The target is a DUF3006 domain-containing protein from Halobacteria, and the sequence used here may be just one domain of it.

Target sequence: MSDGTYTATVDRIEEGIAVCLLESEGEVIDERRLDAGELPDDCGEGTVLEIELRNDEVVALTPDRGESERRRERAQSRFDRLSRRPDEER

The binder is a nanobody, starting from: QVQLVEYGGGSVQAGGYLRLSCVASGSTSRINARGWYRQAPGKERELVASIARDGSTNYADSVKGRFTISRDNAKNTVYLQMNSLKPEDTAVYYCAALWGPFGDEVYWGQGTQVTVSS

Folding the sequences together gives this model.
């Protein structure tokens, strides 16, 4: 992977290992496996991070709490809109 | 990109319990959130419970305290534990998944029948 900063999502945490999915332009392009203890506070499963890579290694992790909340709110709004038929009024 | 299959439906007496499961396959790493809906004949489909990627949950008022949504990410499975069942809970229950980083695509299971008799 090229050096730089990437948006990532914590996909899952299993047996102390966090699997982070790196994204570019809305697509998952790679993954990194990290010791879960190295995650920033409050960065559990489903949260968004900025990951800095240097020489194909993770050198920094920064939580993006705003984007995490925006993604969660968008999903809930979608579920709410799917709860009823679009128009049953006469 | 994702297929969902529900299990665990059936018939039960009022006051009883059932546990539904919904197994996902395909591009499951792109699942944004999971939910359960139900639809009784002649009624609108309603959201019963949802679980976001971060584990946060929401419930319809009609099921709070009786139903619990949970998940096992290693098995790509979401569950609905239904306790203290009432005849009014009779419906086809559908699993749904929101897919993509923004949850723009929706995938549905085929549904499983739950019947609660007096």
């Amino acid at each position: 992977m090229s050096d730089g900063t990437y948006t990532a999502t914590v996909d899952r945490i299993e047996e102390g290992i966090a699997v982070c999915l790196l994204e570019s332009e809305g697509e998952v392009i790679d993954e990194r496996r990290l010791d879960a203890g190295e995650l920033p506070d409050d960065c559990g499963e489903g949260t968004v991070l900025e990951i800095e890579l240097r020489n194909d290694e993770v050198v920094a992790l920064t939580p993006d709490r705003g984007e995490s909340e925006r993604r969660r709110e968008r999903a809930q709004s979608r579920f709410d809109r799917l709860s009823r038929r679009p128009d049953e009024e006469r | 990109q994702v297929q969902l299959v529900e299990y665990g439906g059936g018939s039960v007496q009022a006051g009883g319990y059932l546990r539904l499961s919904c197994v996902a396959s395909g591009s499951t790493s792109r699942i944004n959130a999971r939910g359960w809906y139900r639809q009784a004949p002649g009624k609108e489909r309603e959201l019963v419970a949802s679980i976001a990627r971060d584990g946060s949950t929401n419930y319809a008022d009609s099921v709070k305290g009786r139903f619990t949504i949970s998940r096992d990410n290693a098995k790509n499975t979401v569950y609905l534990q239904m306790n203290s069942l009432k005849p009014e809970d009779t419906a086809v229950y559908y699993c749904a998944a929101l897919w993509g980083p923004f949850g723009d695509e929706v995938y549905w299971g085929q549904g499983t029948q739950v019947t609660v008799s007096s």

The site combines a helical stretch of the target, where R71, R72, R74 and R78 lie alongside A75, Q76, F79 and L82, with strands and loops bearing the acidic D11, E23 and E45. Numbering runs sequentially along each chain and follows no antibody scheme. All structures and outcomes here are model predictions, not experimental results.

## Round 1: A52L and R53K

With A52L and R53K in CDR2, the nanobody is predicted to bind better. Leucine keeps alanine's contact with target R72 and also reaches F79, while lysine preserves the salt bridge to target D11. Elsewhere, binder D104 gains a salt bridge to target R74, and binder N58 loses its hydrogen bond to target Q76. The added nonpolar contact may be what helps, though either mutation could be responsible. Both are kept.

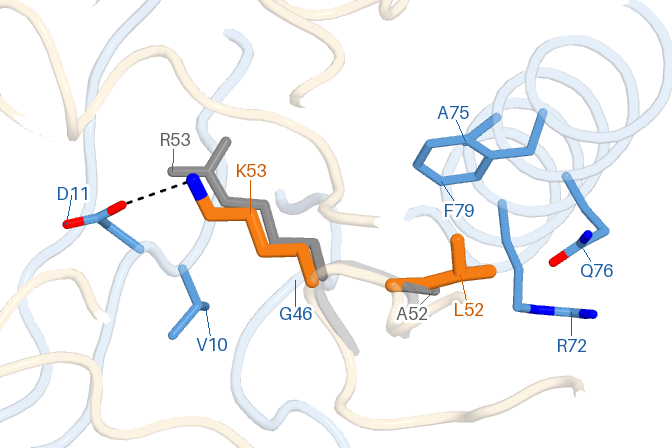
R53K and A52L near target D11, R72 and F79, with old side chains gray, new ones orange and target residues blue. In every panel, a dashed line is a polar contact in that particular model; the text counts only contacts that most of the models share.

## Round 2: L52S, K53L and F102Y

Combining L52S, K53L and F102Y decreases predicted affinity. Serine loses target F79 and only grazes R72, and leucine at 53 has no charge to offer target D11. In CDR3, tyrosine adds a contact with target G26. The CDR2 losses are the likelier cause, and the round 1 design stays.

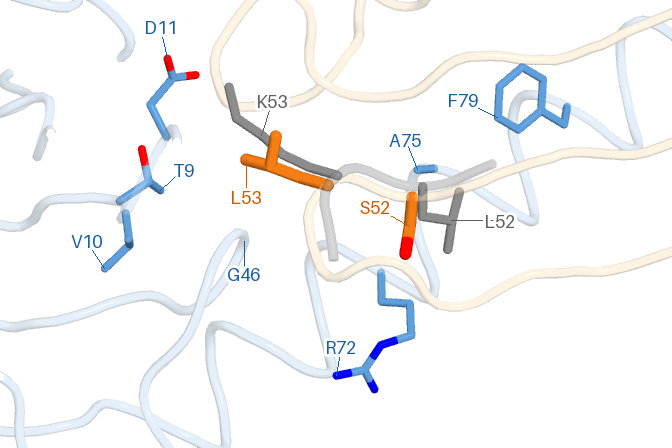
K53L and L52S beside target D11, G46, R72 and F79.

## Round 3: F102L

On its own, F102L is predicted to be helpful. Leucine lies against target R71 and R74 as the ring did, and its backbone now hydrogen-bonds to R74. Binder K53 also picks up target T9. A smaller nonpolar side chain may let CDR3 settle more comfortably against the arginines' aliphatic stems. This becomes the best design so far.

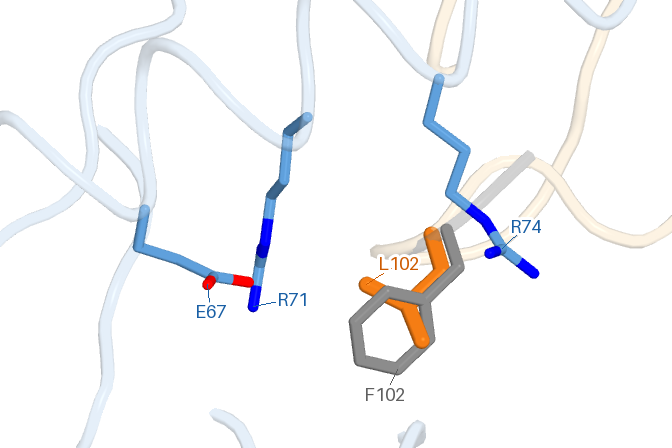
F102L with target E67, R71 and R74.

## Round 4: S29H and G103R

S29H with G103R is predicted to bind far worse. Position 29 in CDR1 stays at the fringe of the interface. The new arginine meets target R71, but neighbouring binder L102 loses both that residue and its hydrogen bond to target R74. Replacing a flexible glycine may distort CDR3, and it brings positive charge to an already positive helix. Neither mutation is kept.

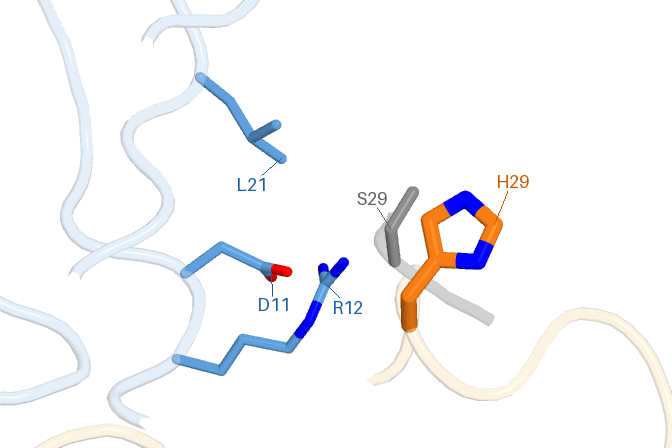
S29H near target D11, R12 and L21.

## Round 5: A33V, S50R and D104L

Together, A33V, S50R and D104L are predicted to be harmful. Valine adds target A75, and arginine forms a salt bridge to target D80 while retaining the hydrogen bond to Q76. Against that, position 104 loses its salt bridge to target R74, and binder L52 shifts off target F79. Crowding around F79 is one possible explanation. The set is dropped.

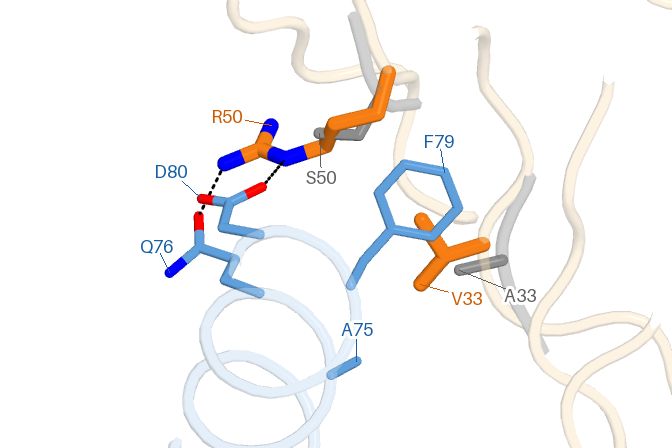
S50R and A33V with target A75, Q76, F79 and D80.

## Round 6: R34T, S56T and V106A

Predicted affinity is essentially unchanged by R34T, S56T and V106A. Positions 34 and 56 hardly reach the target before or after. Alanine at 106 loosens the contact with target L82, while binder N73 gains a hydrogen bond to target E45. Small gains and losses may cancel, and the round 3 design remains the best so far.

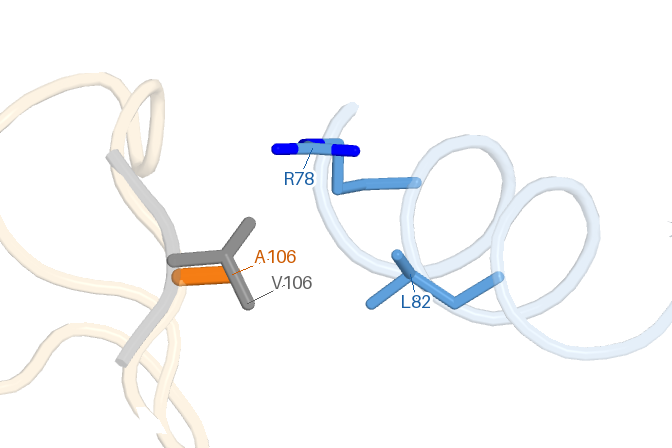
V106A beside target R78 and L82.

## Round 7: T28I, A33G and K53R

By the model, T28I, A33G and K53R make the nanobody less likely to bind. Position 28 has no lasting target contact in either form. Glycine at 33 removes the methyl group that rested on target F79, and arginine at 53 keeps the salt bridge to target D11 but packs less against D11 and T9. Either loss could matter, and none of the three is retained.

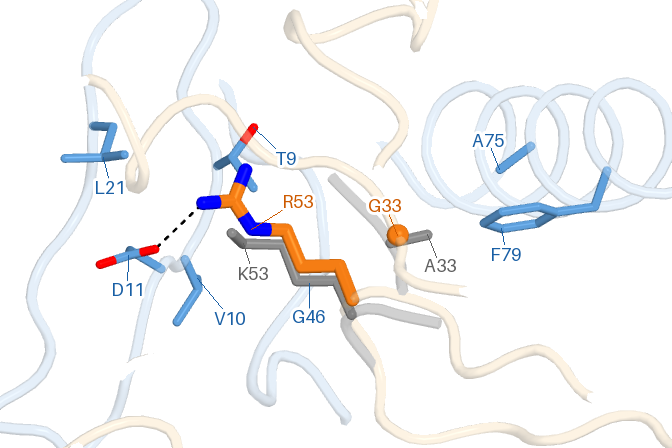
K53R and A33G near target T9, D11, G46 and F79.

## Round 8: R30M, L52Y and D104S

R30M, L52Y and D104S increase predicted affinity. Tyrosine gives up target F79 and spreads across target R71, R72 and A75, a plausible fit because aromatic rings sit well against arginines. Methionine keeps the contact with target V28, and serine keeps the backbone hydrogen bond to target R78. Their predecessors' salt bridges, to target E27 and R74 respectively, disappear and so seem dispensable here. No single mutation can take the credit, and all three go into the best design so far.

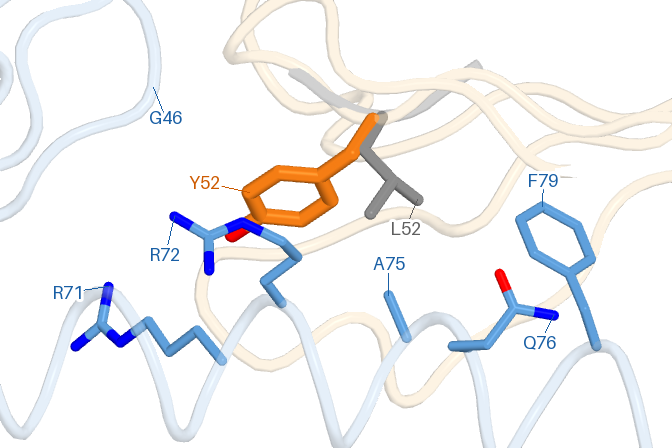
L52Y among target R71, R72, A75 and F79.

## Round 9: L98G and P101K

The CDR3 pair L98G and P101K is predicted to be very harmful. Leucine had covered target A75, R78 and F79, and proline had rested against target E23 and G26. The model cannot place the mutant reliably, so its contacts are unknown. Removing both a hydrophobic anchor and a rigid proline could well unsettle the loop. The pair is discarded.

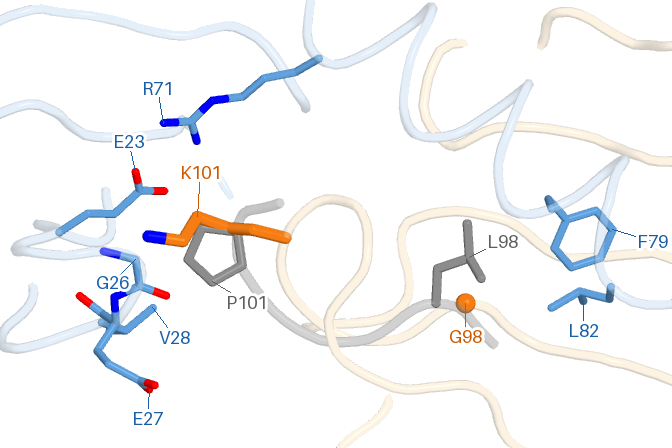
P101K and L98G with target E23, G26, F79 and L82.

## Round 10: G35Y and L102V

With G35Y and L102V, predicted affinity falls sharply. Again, no trustworthy arrangement of the complex emerges. Binder G35 lay just within reach of target F79, where there may be no room for tyrosine, and valine may be too short to replace leucine against target R71. Both ideas are conjecture, and the round 8 design stands.

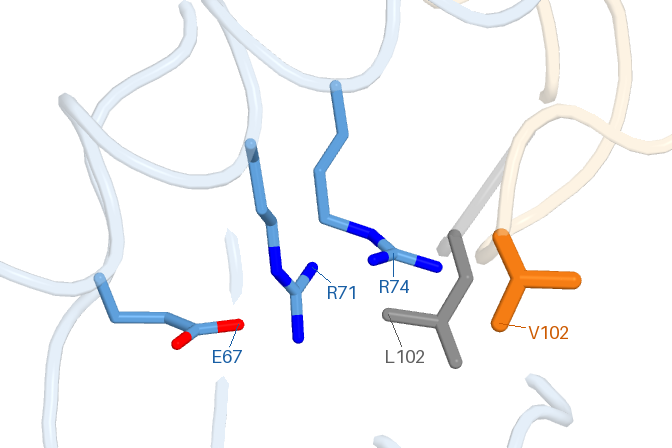
L102V near target E67, R71 and R74.

## Round 11: L98F and L102Q

A nanobody carrying L98F and L102Q is predicted to bind much worse. Phenylalanine keeps leucine's partners and adds target L82, while glutamine trades packing against target R71 for a hydrogen bond to R74. These contacts do not readily explain so large a drop. Neither mutation goes forward.

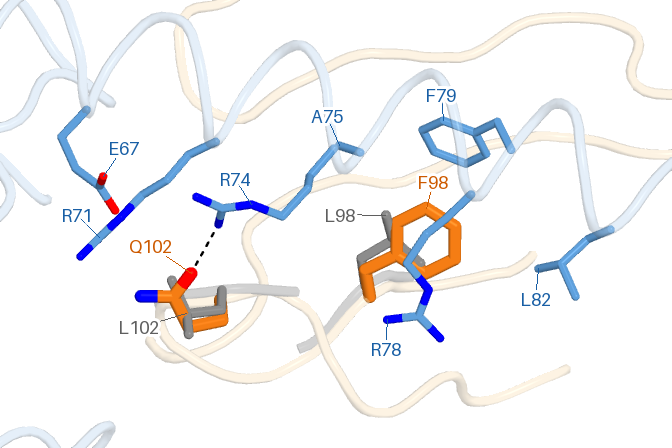
L98F and L102Q along target R71, R74, R78, F79 and L82.

## Round 12: A33E, Y52L and G103V

A33E, Y52L and G103V make binding far less likely, by the model. Glutamate puts a charge against nonpolar target A75 and F79, which is probably costly. Leucine at 52 regains target F79 but loses R71 and A75. Valine at 103 takes over the backbone hydrogen bond to target R78 from binder S104, and binder L102 leaves target R71, suggesting a displaced loop. The best design so far is unchanged.

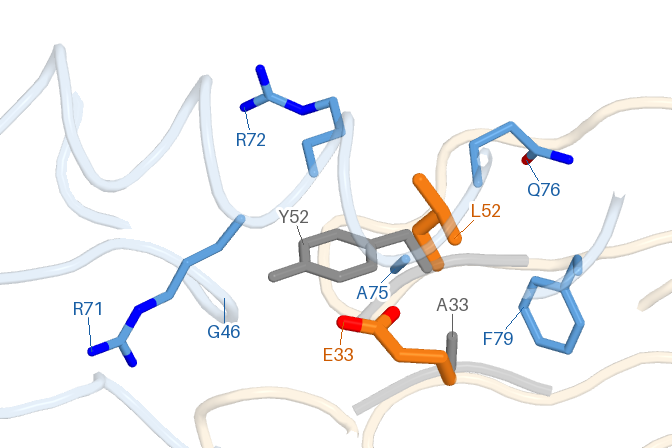
Y52L and A33E with target R71, R72, A75 and F79.

## Round 13: L102D

The single mutation L102D decreases predicted affinity. Aspartate makes a salt bridge to target R74, but it gives up the packing against target R71 and sits close to the target's negatively charged E67. Repulsion and lost nonpolar contact apparently outweigh the new ion pair, so leucine stays.

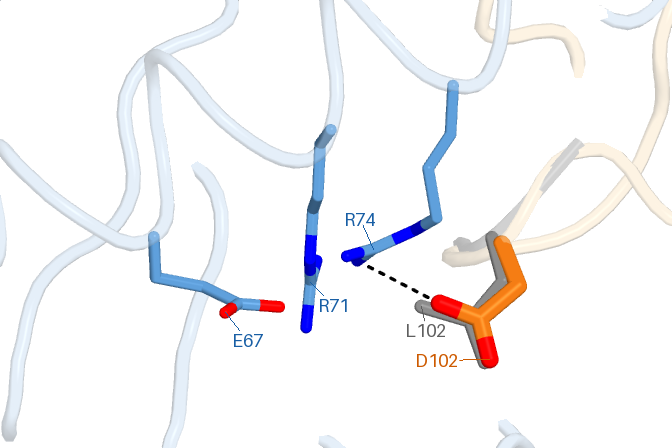
L102D beside target E67, R71 and R74.

## Round 14: R34Y, K53R and D54G

The combination of R34Y, K53R and D54G is predicted to bind worse. Position 34 still only brushes target F79, and arginine at 53 maintains the salt bridge to target D11. Glycine at 54 forfeits the salt bridge to target R72 and most of the contact with G46, and the binder's framework R71 loses its pairing with target E45. The lost charge pairs are a reasonable explanation, and the set is left behind.

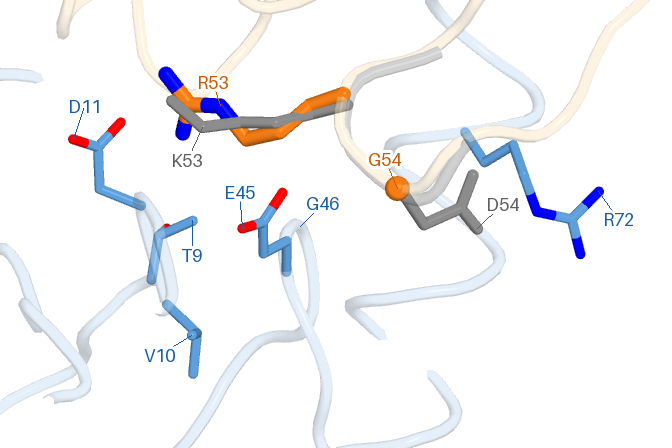
K53R and D54G near target D11, E45, G46 and R72.

## Round 15: A96F

A96F, at the base of CDR3, is predicted to be strongly harmful. The new ring contacts target F79, which alanine scarcely reached. However, binder Y37 loses its packing on that residue, and binder S50 and N58 lose their hydrogen bond and packing, respectively, with target Q76. The bulk seems to intrude on a surface that already fits, and alanine is retained.

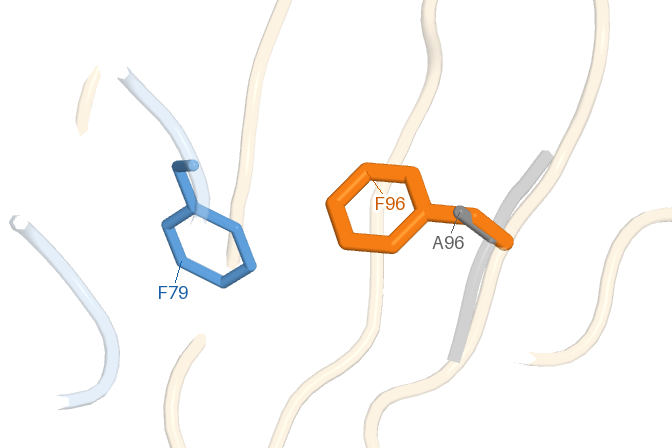
A96F next to target F79.

## Round 16: R34M and Y52A

Predicted affinity drops steeply with R34M and Y52A. Position 34 remains marginal to the interface, whereas alanine at 52 loses all of tyrosine's contacts with target R71, R72 and A75. The salt bridge from binder R71 to target E45 also goes. The missing ring is the likelier cause, although it is not tested alone. Both mutations are dropped.

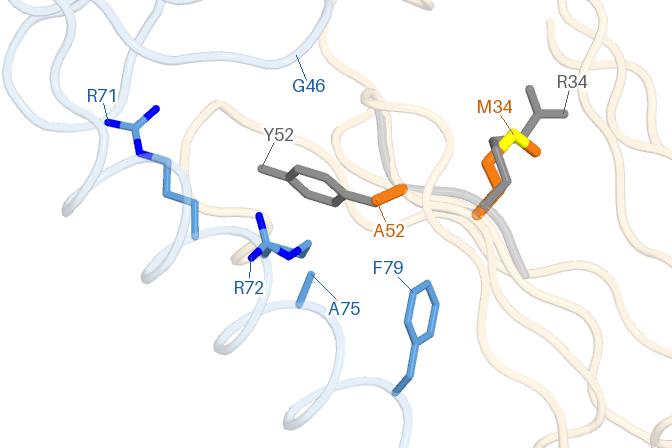
Y52A and R34M with target R71, R72, A75 and F79.

## Round 17: L102P

With L102P alone, the nanobody is predicted to bind far worse. Proline loses target R71 and only skims R74. The effects spread: binder Y52 shifts from target R71 toward Q76 and F79, and binder S50 and N73 lose their hydrogen bonds to the target. Proline's constrained backbone probably reshapes CDR3 and alters how the nanobody sits. Leucine stays.

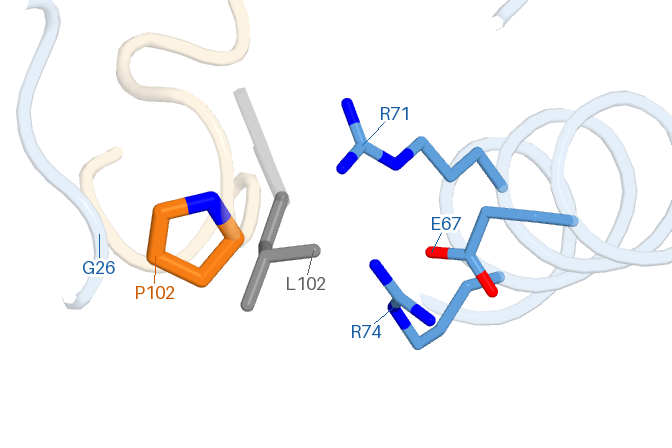
L102P near target G26, E67, R71 and R74.

## Round 18: K53R and D54G

K53R with D54G gives a large decrease in predicted affinity. As in round 14, arginine keeps the salt bridge to target D11 while glycine loses the one to target R72. The penalty was milder when R34Y was also present, so that tyrosine seems to compensate in part, for reasons the contacts do not reveal. The pair is not kept.

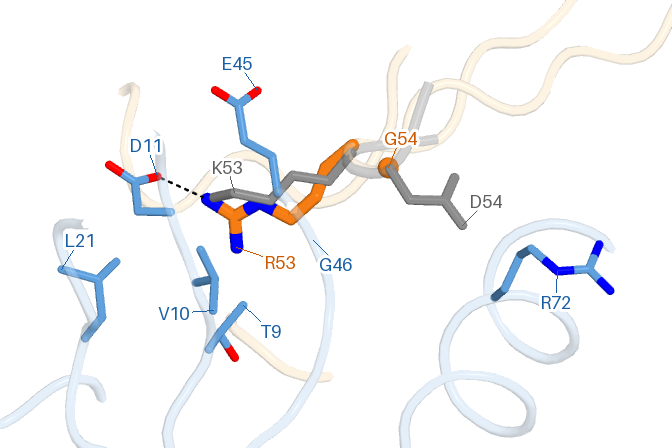
K53R and D54G beside target T9, D11, G46 and R72.

## The final design

The best design overall comes from round 8 and differs from the start by R30M, A52Y, R53K, F102L and D104S. It is predicted to bind far better than the starting nanobody, and the model is confident in its interface.

Final sequence: QVQLVEYGGGSVQAGGYLRLSCVASGSTSMINARGWYRQAPGKERELVASIYKDGSTNYADSVKGRFTISRDNAKNTVYLQMNSLKPEDTAVYYCAALWGPLGSEVYWGQGTQVTVSS

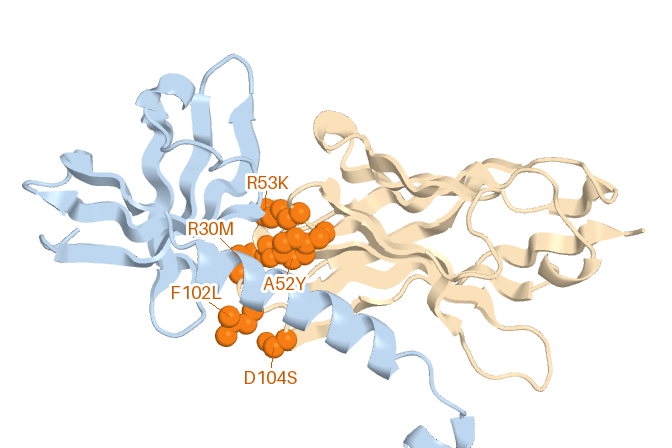
The whole final complex, with the target pale blue, the binder pale orange and side chains that differ from the start as orange spheres.

## What this target wants from a binder

The predictions favor a snug, largely nonpolar surface around target F79 and L82, supplied by binder A33, L98 and V106 and the framework's Y37, L47 and W108. Nearby, they favor keeping binder residues 33, 35, 50 and 96 small, with S50 hydrogen-bonding to target Q76. Of these, only 96 was tested alone.

Along the target's arginine-rich helix, the preferred binder residues are tyrosine at 52 and leucine at 102. The leucine has the most direct support, outperforming phenylalanine, aspartate and proline in single mutations. Glycine appears to suit position 103, while 104 holds target R78 through its backbone and needs no charge. In CDR2, the favored design keeps complementary charges, with K53 facing target D11 and D54 facing target R72.

The predictions argue against bulk or buried charge beside target F79, an acid near target E67, stripping the side chains from binder 52, 54 or 98, and changing CDR3's pattern of glycine and proline. An added contact or salt bridge often accompanies lower predicted affinity when existing packing is lost along the way.